The target is a MarR family winged helix-turn-helix transcriptional regulator from Corynebacterium.

Target sequence: MCNNPLVNTAENTTENAAATSAQPDDSPWLSSQQQQIWRLWLVVQASSNIALGRQLAADSDLSLADYEILVHLSEAPDQRWRIAALADEIQWDRSRMSHQINRMMKRGLISKEACTEDGRGYFAVLQPQGLEVLRAAAPGHAAKVKELFFARLAEREQEQLLGLLEKLASPYTTTD

Starting binder sequence: SEEENKKFNVETQKKLIKLVKEYKEDGKEYEADDSAFQAKELKAQLVAQMIQPAKDNPDMAALLKELESL

Structure prediction before any mutation:
């Protein structure tokens, strides 16, 4: 993740009349409205992560990271992922993923198995206890997601948000 | 207005700094290494974003100083 663009510094400059409406904005800085959008984006992201993590800790003795890894494993063929590929999928560095995997192994939620096909790396493998814990946690977690995000939005607003997110996500979701 | 936008950005920045504090507290309370990582990442993002506004706005300068102490 690179740093966000710098804030708008052109506000003190008297606007040249010829340039205001018909020309592209060449400024390297965010406008005041873009700053508002970006900061609200960060507020929603951090606030929701905190609330979801607290819900999982209180209701299921899981962190948000535990839950997300269990979901990825449960949805994968054979309920396993190459650990390096999982780190790439979730956009974590290897040190963070390795630490998380070890914690979850100690709790019996997953196991670590050597990749026998090419002799390189390891799989994280969902264990029966991990699946059981995930299934018990999923309804309450889904309810919290609905409360935090979707209960605040009418159906039409959800459609608009989906369209906006598809535009923003397209560079990252388009493969080869 | 420009003054309303500045006030909005200061108030939202205050909320973001509070969220850094909440991540730090949750990282201690729940043994949630993820929360500790999120605190560091959010703080780093905010520090970078605040350098320029802090030169032009005393409220942002005070908030940057508070953030750096976390």
């Amino acid at each position: 993740m690179c740093n966000n663009p710098l804030v708008n510094t052109a506000e003190n400059t008297t606007e040249n009349a010829a340039a205001t409406s018909a020309q592209p904005d060449d400024s390297p800085w965010l406008s005041s409205q873009q700053q508002q959008i970006w900061r609200l984006w960060l507020v929603v992201q951090a606030s929701s992560n905190i609330a979801l993590g607290r819900q999982l800790a209180a209701d299921s003795d899981l962190s948000l990271a535990d839950y997300e890894i269990l979901v990825h494993l449960s949805e994968a063929p054979d309920q396993r992922w190459r650990i390096a590929a999982l780190a790439d999928e979730i956009q974590w560095d290897r040190s963070r993923m390795s630490h998380q995997i070890n914690r979850m192994m100690k709790r019996g939620l997953i196991s670590k198995e050597a990749c026998t096909e090419d002799g390189r790396g390891y799989f994280a493998v969902l264990q029966p206890q991990g699946l059981e814990v995930l299934r018990a946690a999923a309804p309450g977690h889904a309810a919290k997601v609905k409360e935090l995000f979707f209960a605040r939005l009418a159906e039409r607003e959800q459609e608009q948000l989906l369209g906006l997110l598809e535009k923003l996500a397209s560079p990252y979701t388009t493969t080869d | 207005s420009e003054e309303e936008n500045k006030k909005f950005n200061v108030e939202t920045q205050k909320k973001l700094i509070k969220l850094v504090k909440e991540y730090k507290e949750d990282g201690k309370e729940y043994e949630a290494d993820d929360s500790a990582f999120q605190a560091k990442e959010l703080k780093a993002q905010l520090v970078a974003q605040m350098i320029q506004p802090a030169k032009d706005n005393p409220d942002m300068a005070a908030l940057l100083k508070e953030l750096e102490s976390l």

Nothing here was measured: all structures and effects on binding are predictions.

Bearing L19P and P53S, the binder was predicted to bind far less strongly than the starting design, which remained the baseline. L19, in the binder's first helix, had rested against target V43, A46, S47 and I50, while P53, in the second, only grazed target V7 and R39. The mutant could not be placed reliably on the target. Proline may have disrupted the first helix, though the two mutations were not tested separately.

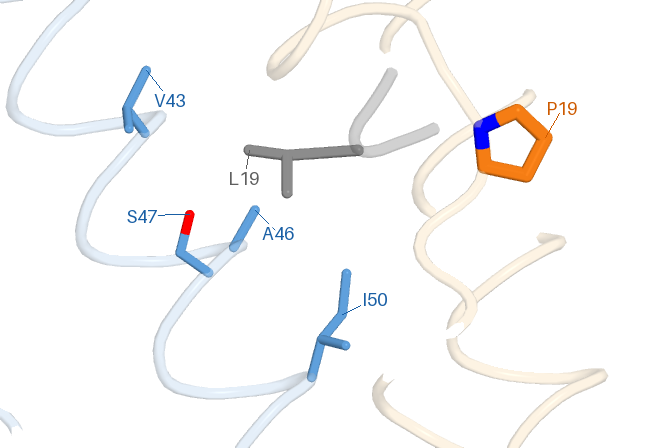
L19P, with the mutant overlaid on the earlier pose, the old side chain in gray, the new one in orange, and target V43, A46, S47 and I50 in blue. These views use one predicted model apiece and draw its polar contacts as dashes; only those that persist from model to model count as bonds in the text.

Relative to the baseline, N9Y with Y23S made an about equivalent binder in the prediction, and neither was kept. In the first helix, Y9 lost the asparagine's hydrogen bond to target R39 but lay against R39 and P5. The small S23 still touched target I50 but no longer A46. The pose shifted, and new hydrogen bonds from binder Q38 to target N49 and binder Q49 to target R39 may have offset the losses.

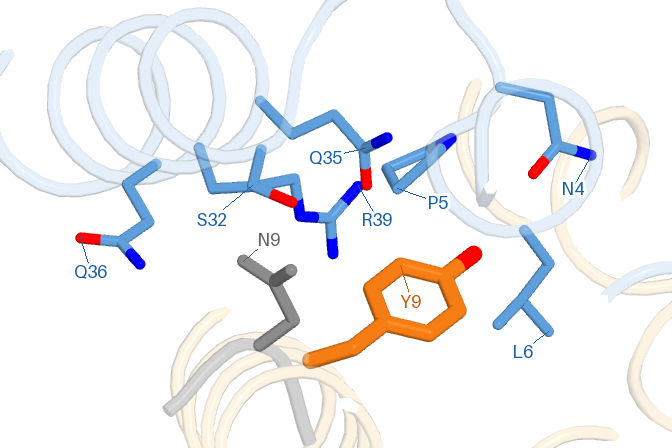
N9Y, with nearby target residues including P5, Q35 and R39.

For the D26H and Q45K mutant, predicted binding deteriorated. D26, in the first helix, had formed a salt bridge with target R54, whereas the largely neutral histidine only brushed G53 and R54. Binder position 45 had little target contact before or after, so the lost charge pair is the likelier cause.

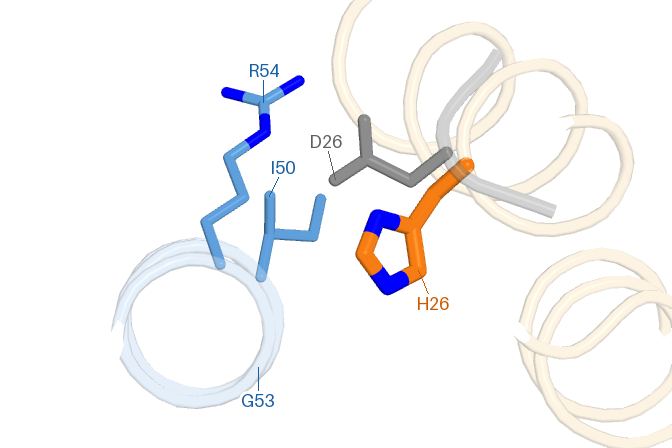
D26H, with target I50, G53 and R54.

For the F37Y mutant, the predicted strength of binding grew, and it became the baseline. F37, in the second helix, had lain against target R96. Tyrosine preserved that contact and added a hydrogen bond to target D93, so the gain probably came from a hydroxyl placed within reach of a carboxylate.

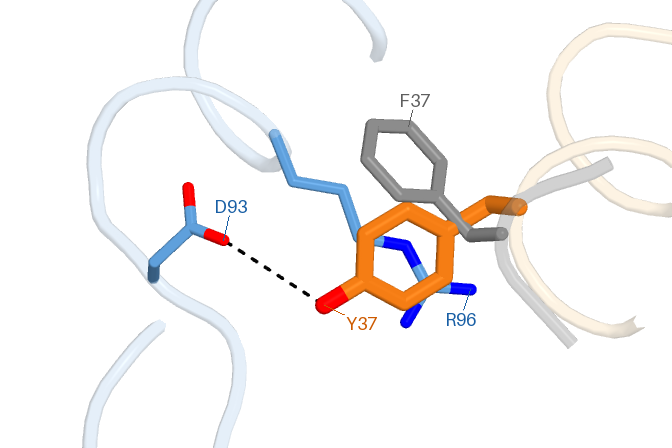
F37Y, with target D93 and R96.

Bearing N9L, the binder was predicted to bind less strongly. Leucine touched target Q35 and R39 as asparagine had, but could not hydrogen-bond to R39. Binder T12 and L16 also lost contact with that arginine. Filling the space was apparently not enough in this polar spot.

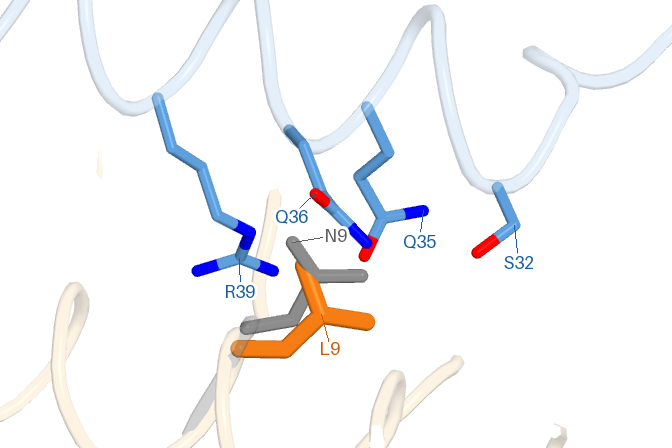
N9L, with target S32, Q35, Q36 and R39.

Relative to the baseline, Q13D with Q38M made a better predicted binder, and both were carried forward alongside F37Y. In the first helix, D13 replaced the glutamine's hydrogen bond to target R39 with a salt bridge. M38, in the second, only skimmed target N49 and R96. Binder Y23 gained a hydrogen bond to target N49, while binder D34 lost a salt bridge to target R96, and binder L16 and L19 lost contact with target R39 and V43, respectively. The new charge pair is a plausible explanation, but neither mutation was tried alone.

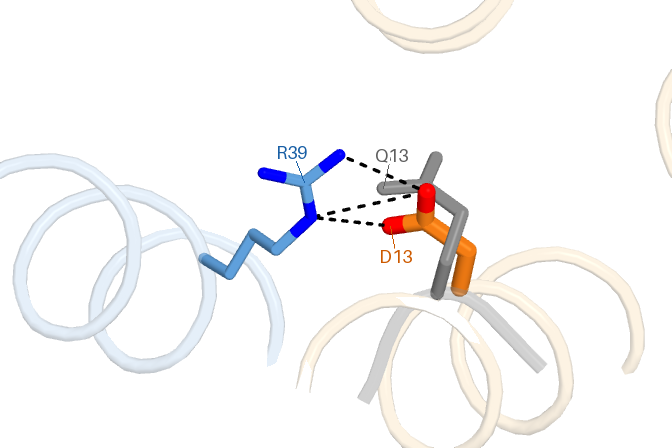
Q13D, with target R39.

For the E22V and M38L mutant, modelled binding deteriorated. Valine exchanged the salt bridge between binder E22, in the first helix, and target R54 for nonpolar contact with target I50. L38 remained marginal to the interface. Binder D26 also stopped nestling against R54, and the Y23 bond to target N49 disappeared. A looser hold on R54 may have mattered, though M38L could have contributed.

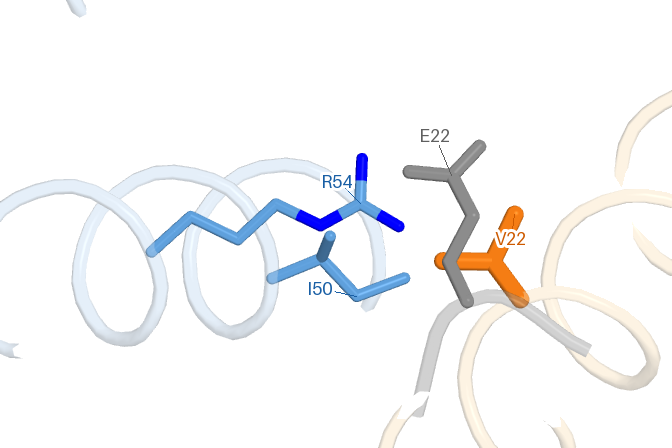
E22V, with target I50 and R54.

For the F8L mutant, the computed strength of binding shrank. F8, early in the first helix, had covered target Q36 and L40, but leucine scarcely reached Q36 and missed L40. This patch seems to need the reach and broad face of the ring.

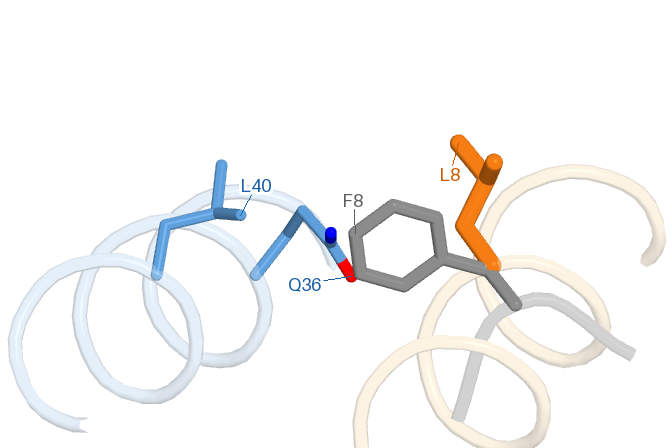
F8L, with target Q36 and L40.

Bearing L42T, the binder was predicted to bind far less strongly. Binder L42, in the second helix, had only glanced off target A46, and threonine made no lasting target contact. The bond from binder Y23 to target N49 was also lost. These small changes hardly explain so large a drop; perhaps leucine supported the binder's own fold, as threonine is more polar and less suited to helices.

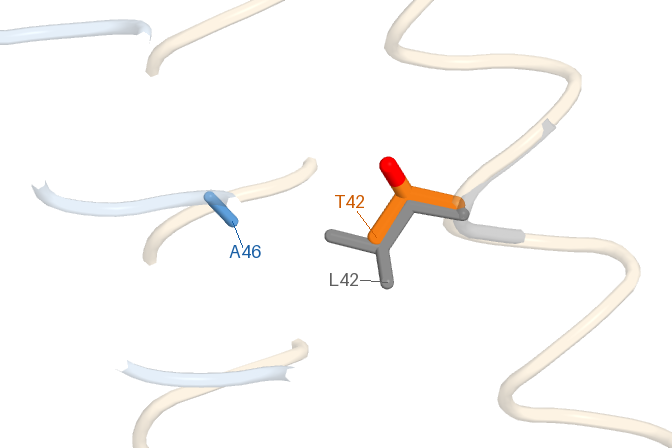
L42T, with target A46.

Relative to the baseline, D33R made a poorer predicted binder. D33, in the second helix, had hydrogen-bonded to target H99 and sat against H99 and R103. Arginine retained only the R103 contact, putting like charges together, which was probably unfavorable. Binder Y30 traded target A57 for R103, and Y23 again lost its bond to target N49.

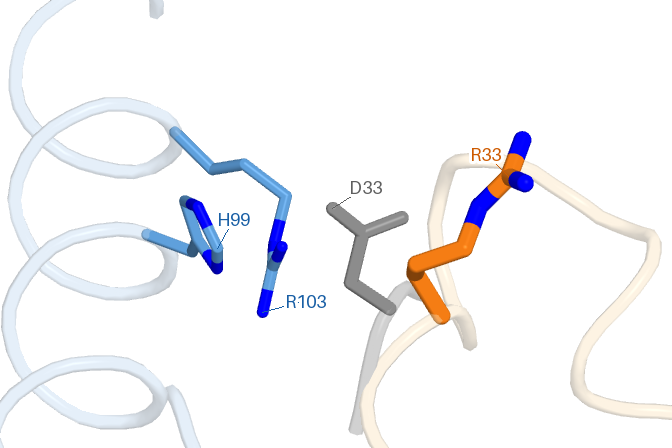
D33R, with target H99 and R103.

For the E22L and D34S mutant, predicted binding deteriorated sharply. Like valine, L22 touched target I50 and gave up the R54 salt bridge. D34, in the second helix, had hydrogen-bonded to the backbone of target A65, while the shorter serine made only faint contact with S63, A65 and R96. Either lost polar link, or both, could account for the drop.

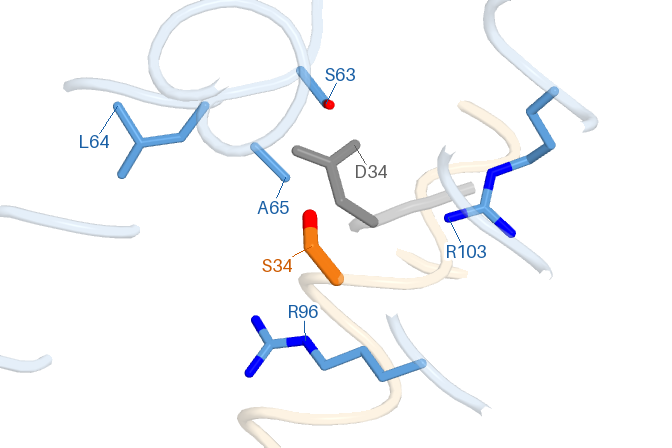
D34S, with target S63, L64, A65, R96 and R103.

For the N9W mutant, the expected strength of binding shrank. In this baseline, binder N9 hydrogen-bonded to target Q35. Tryptophan spread across target S32, Q35 and R39 without that bond, and binder Y23 lost its own to target N49. As with leucine, bulk did not appear to make up for the amide.

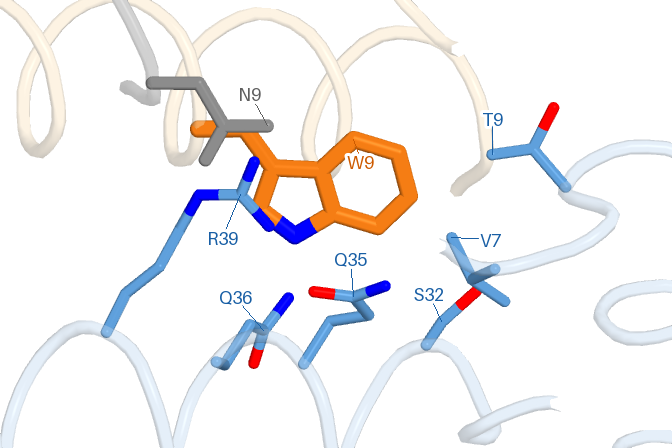
N9W, with nearby target residues including S32, Q35 and R39.

Bearing N9H and L19F, the binder was predicted to bind less strongly. Histidine stayed beside target Q35 and R39 but, although polar, made no hydrogen bond to Q35. F19 added target V43 to the leucine's contacts with A46, S47 and I50, while binder K15 lost touch with V43. The missing bond fits the earlier losses at position 9, leaving the effect of F19 itself unknown.

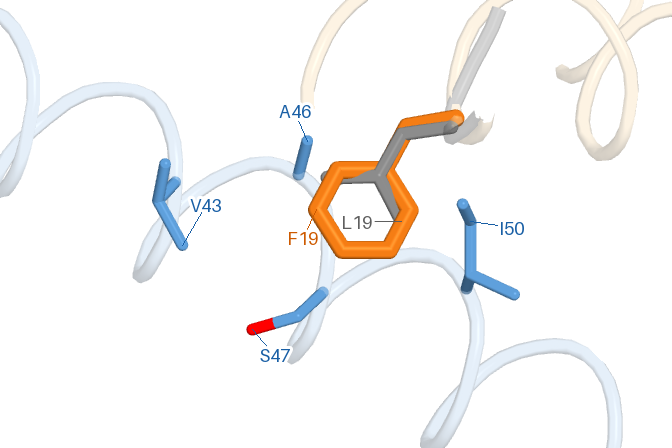
L19F, with target V43, A46, S47 and I50.

Relative to the baseline, D13T with E22M made a far poorer predicted binder. T13 reduced the salt bridge with target R39 to a hydrogen bond, and M22 left target R54 for I50. New hydrogen bonds to R39 from binder T12 and the N9 backbone evidently did not compensate for a change that removed two charge pairs.

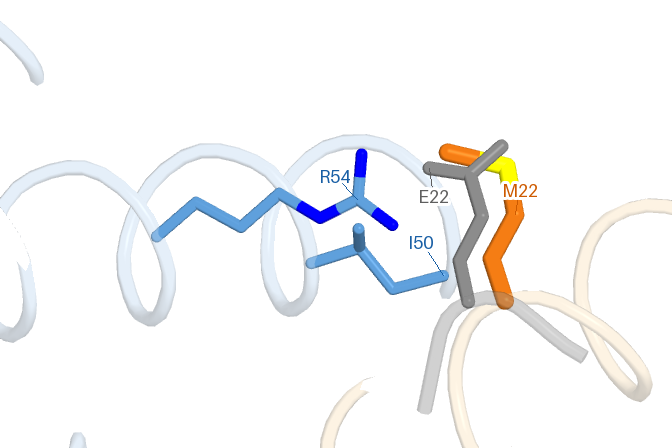
E22M, with target I50 and R54.

For the D13E mutant, computed binding deteriorated sharply. Glutamate kept the salt bridge with target R39, and binder L19 regained target V43, but binder Y23 lost all contact with target N49. The longer side chain may have altered how the helix sat, although the contacts do not fully explain the size of the loss.

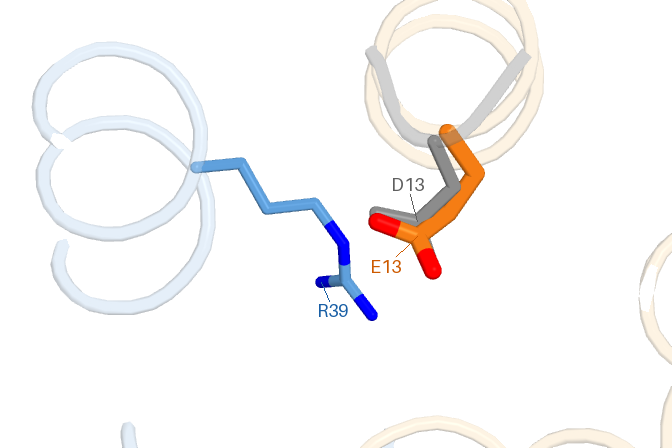
D13E, with target R39 and the old binder overlaid on the new pose.

For the E22D and D34M mutant, the predicted strength of binding shrank greatly. D22 still formed a salt bridge with target R54 and also touched I50. M34 lost the backbone bond to target A65 and lay against target R96. The pose shifted, and binder Y37 came away from R96. Methionine may have displaced the tyrosine, but a cost from shortening E22 cannot be excluded.

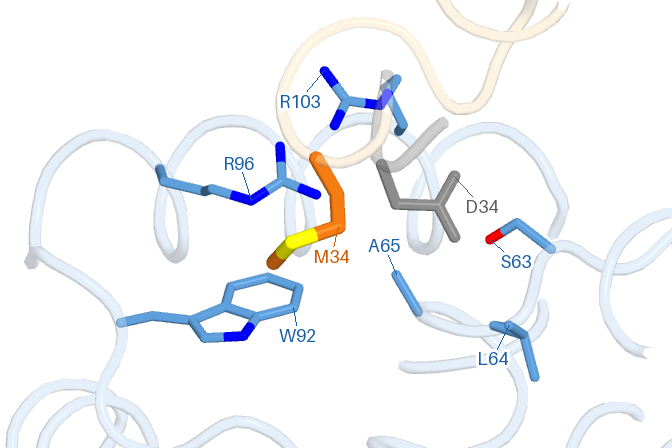
D34M, with nearby target residues including A65, R96 and R103.

The best design overall carried Q13D, F37Y and Q38M. It was predicted to bind far better than the starting design, with a confidently modelled interface.

Final binder sequence: SEEENKKFNVETDKKLIKLVKEYKEDGKEYEADDSAYMAKELKAQLVAQMIQPAKDNPDMAALLKELESL

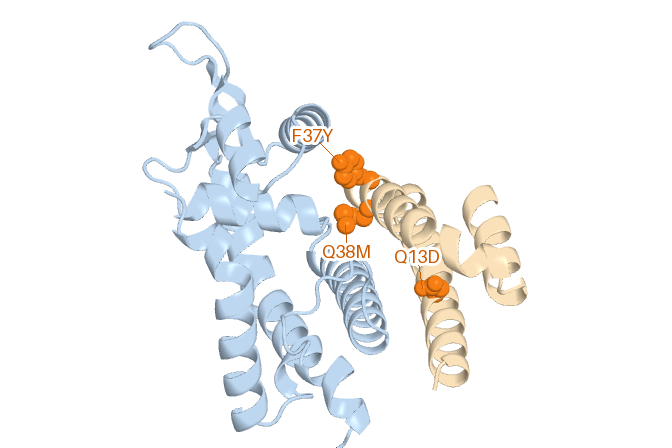
The final complex, with the target in pale blue, the binder in pale orange and the side chains that differ from the start as orange spheres.

The predictions favor a first helix that combines nonpolar contact with well-placed polar groups. Binder F8 covers target Q36 and L40, L16 meets target L42 and V43, and L19 and Y23 lie over target A46 and I50. The small amide of N9 suits target Q35, and Y23 hydrogen-bonds to target N49, a bond missing from several weaker mutants. Target R39 is best met by aspartate at binder position 13, since charge alone was not enough. Target R54 pairs with binder E22 and D26, although those positions were only changed alongside others.

In the second helix, the predictions favor D33 by target H99 and R103, D34 at the backbone of target A65, and a tyrosine at 37 that spans target R96 and D93. They also favor retaining binder L42 despite its slight contact. They argue against lengthening D13, shrinking F8, putting a positive charge at 33, or trading hydrogen bonds and salt bridges for nonpolar bulk. More tentatively, they argue against proline at position 19.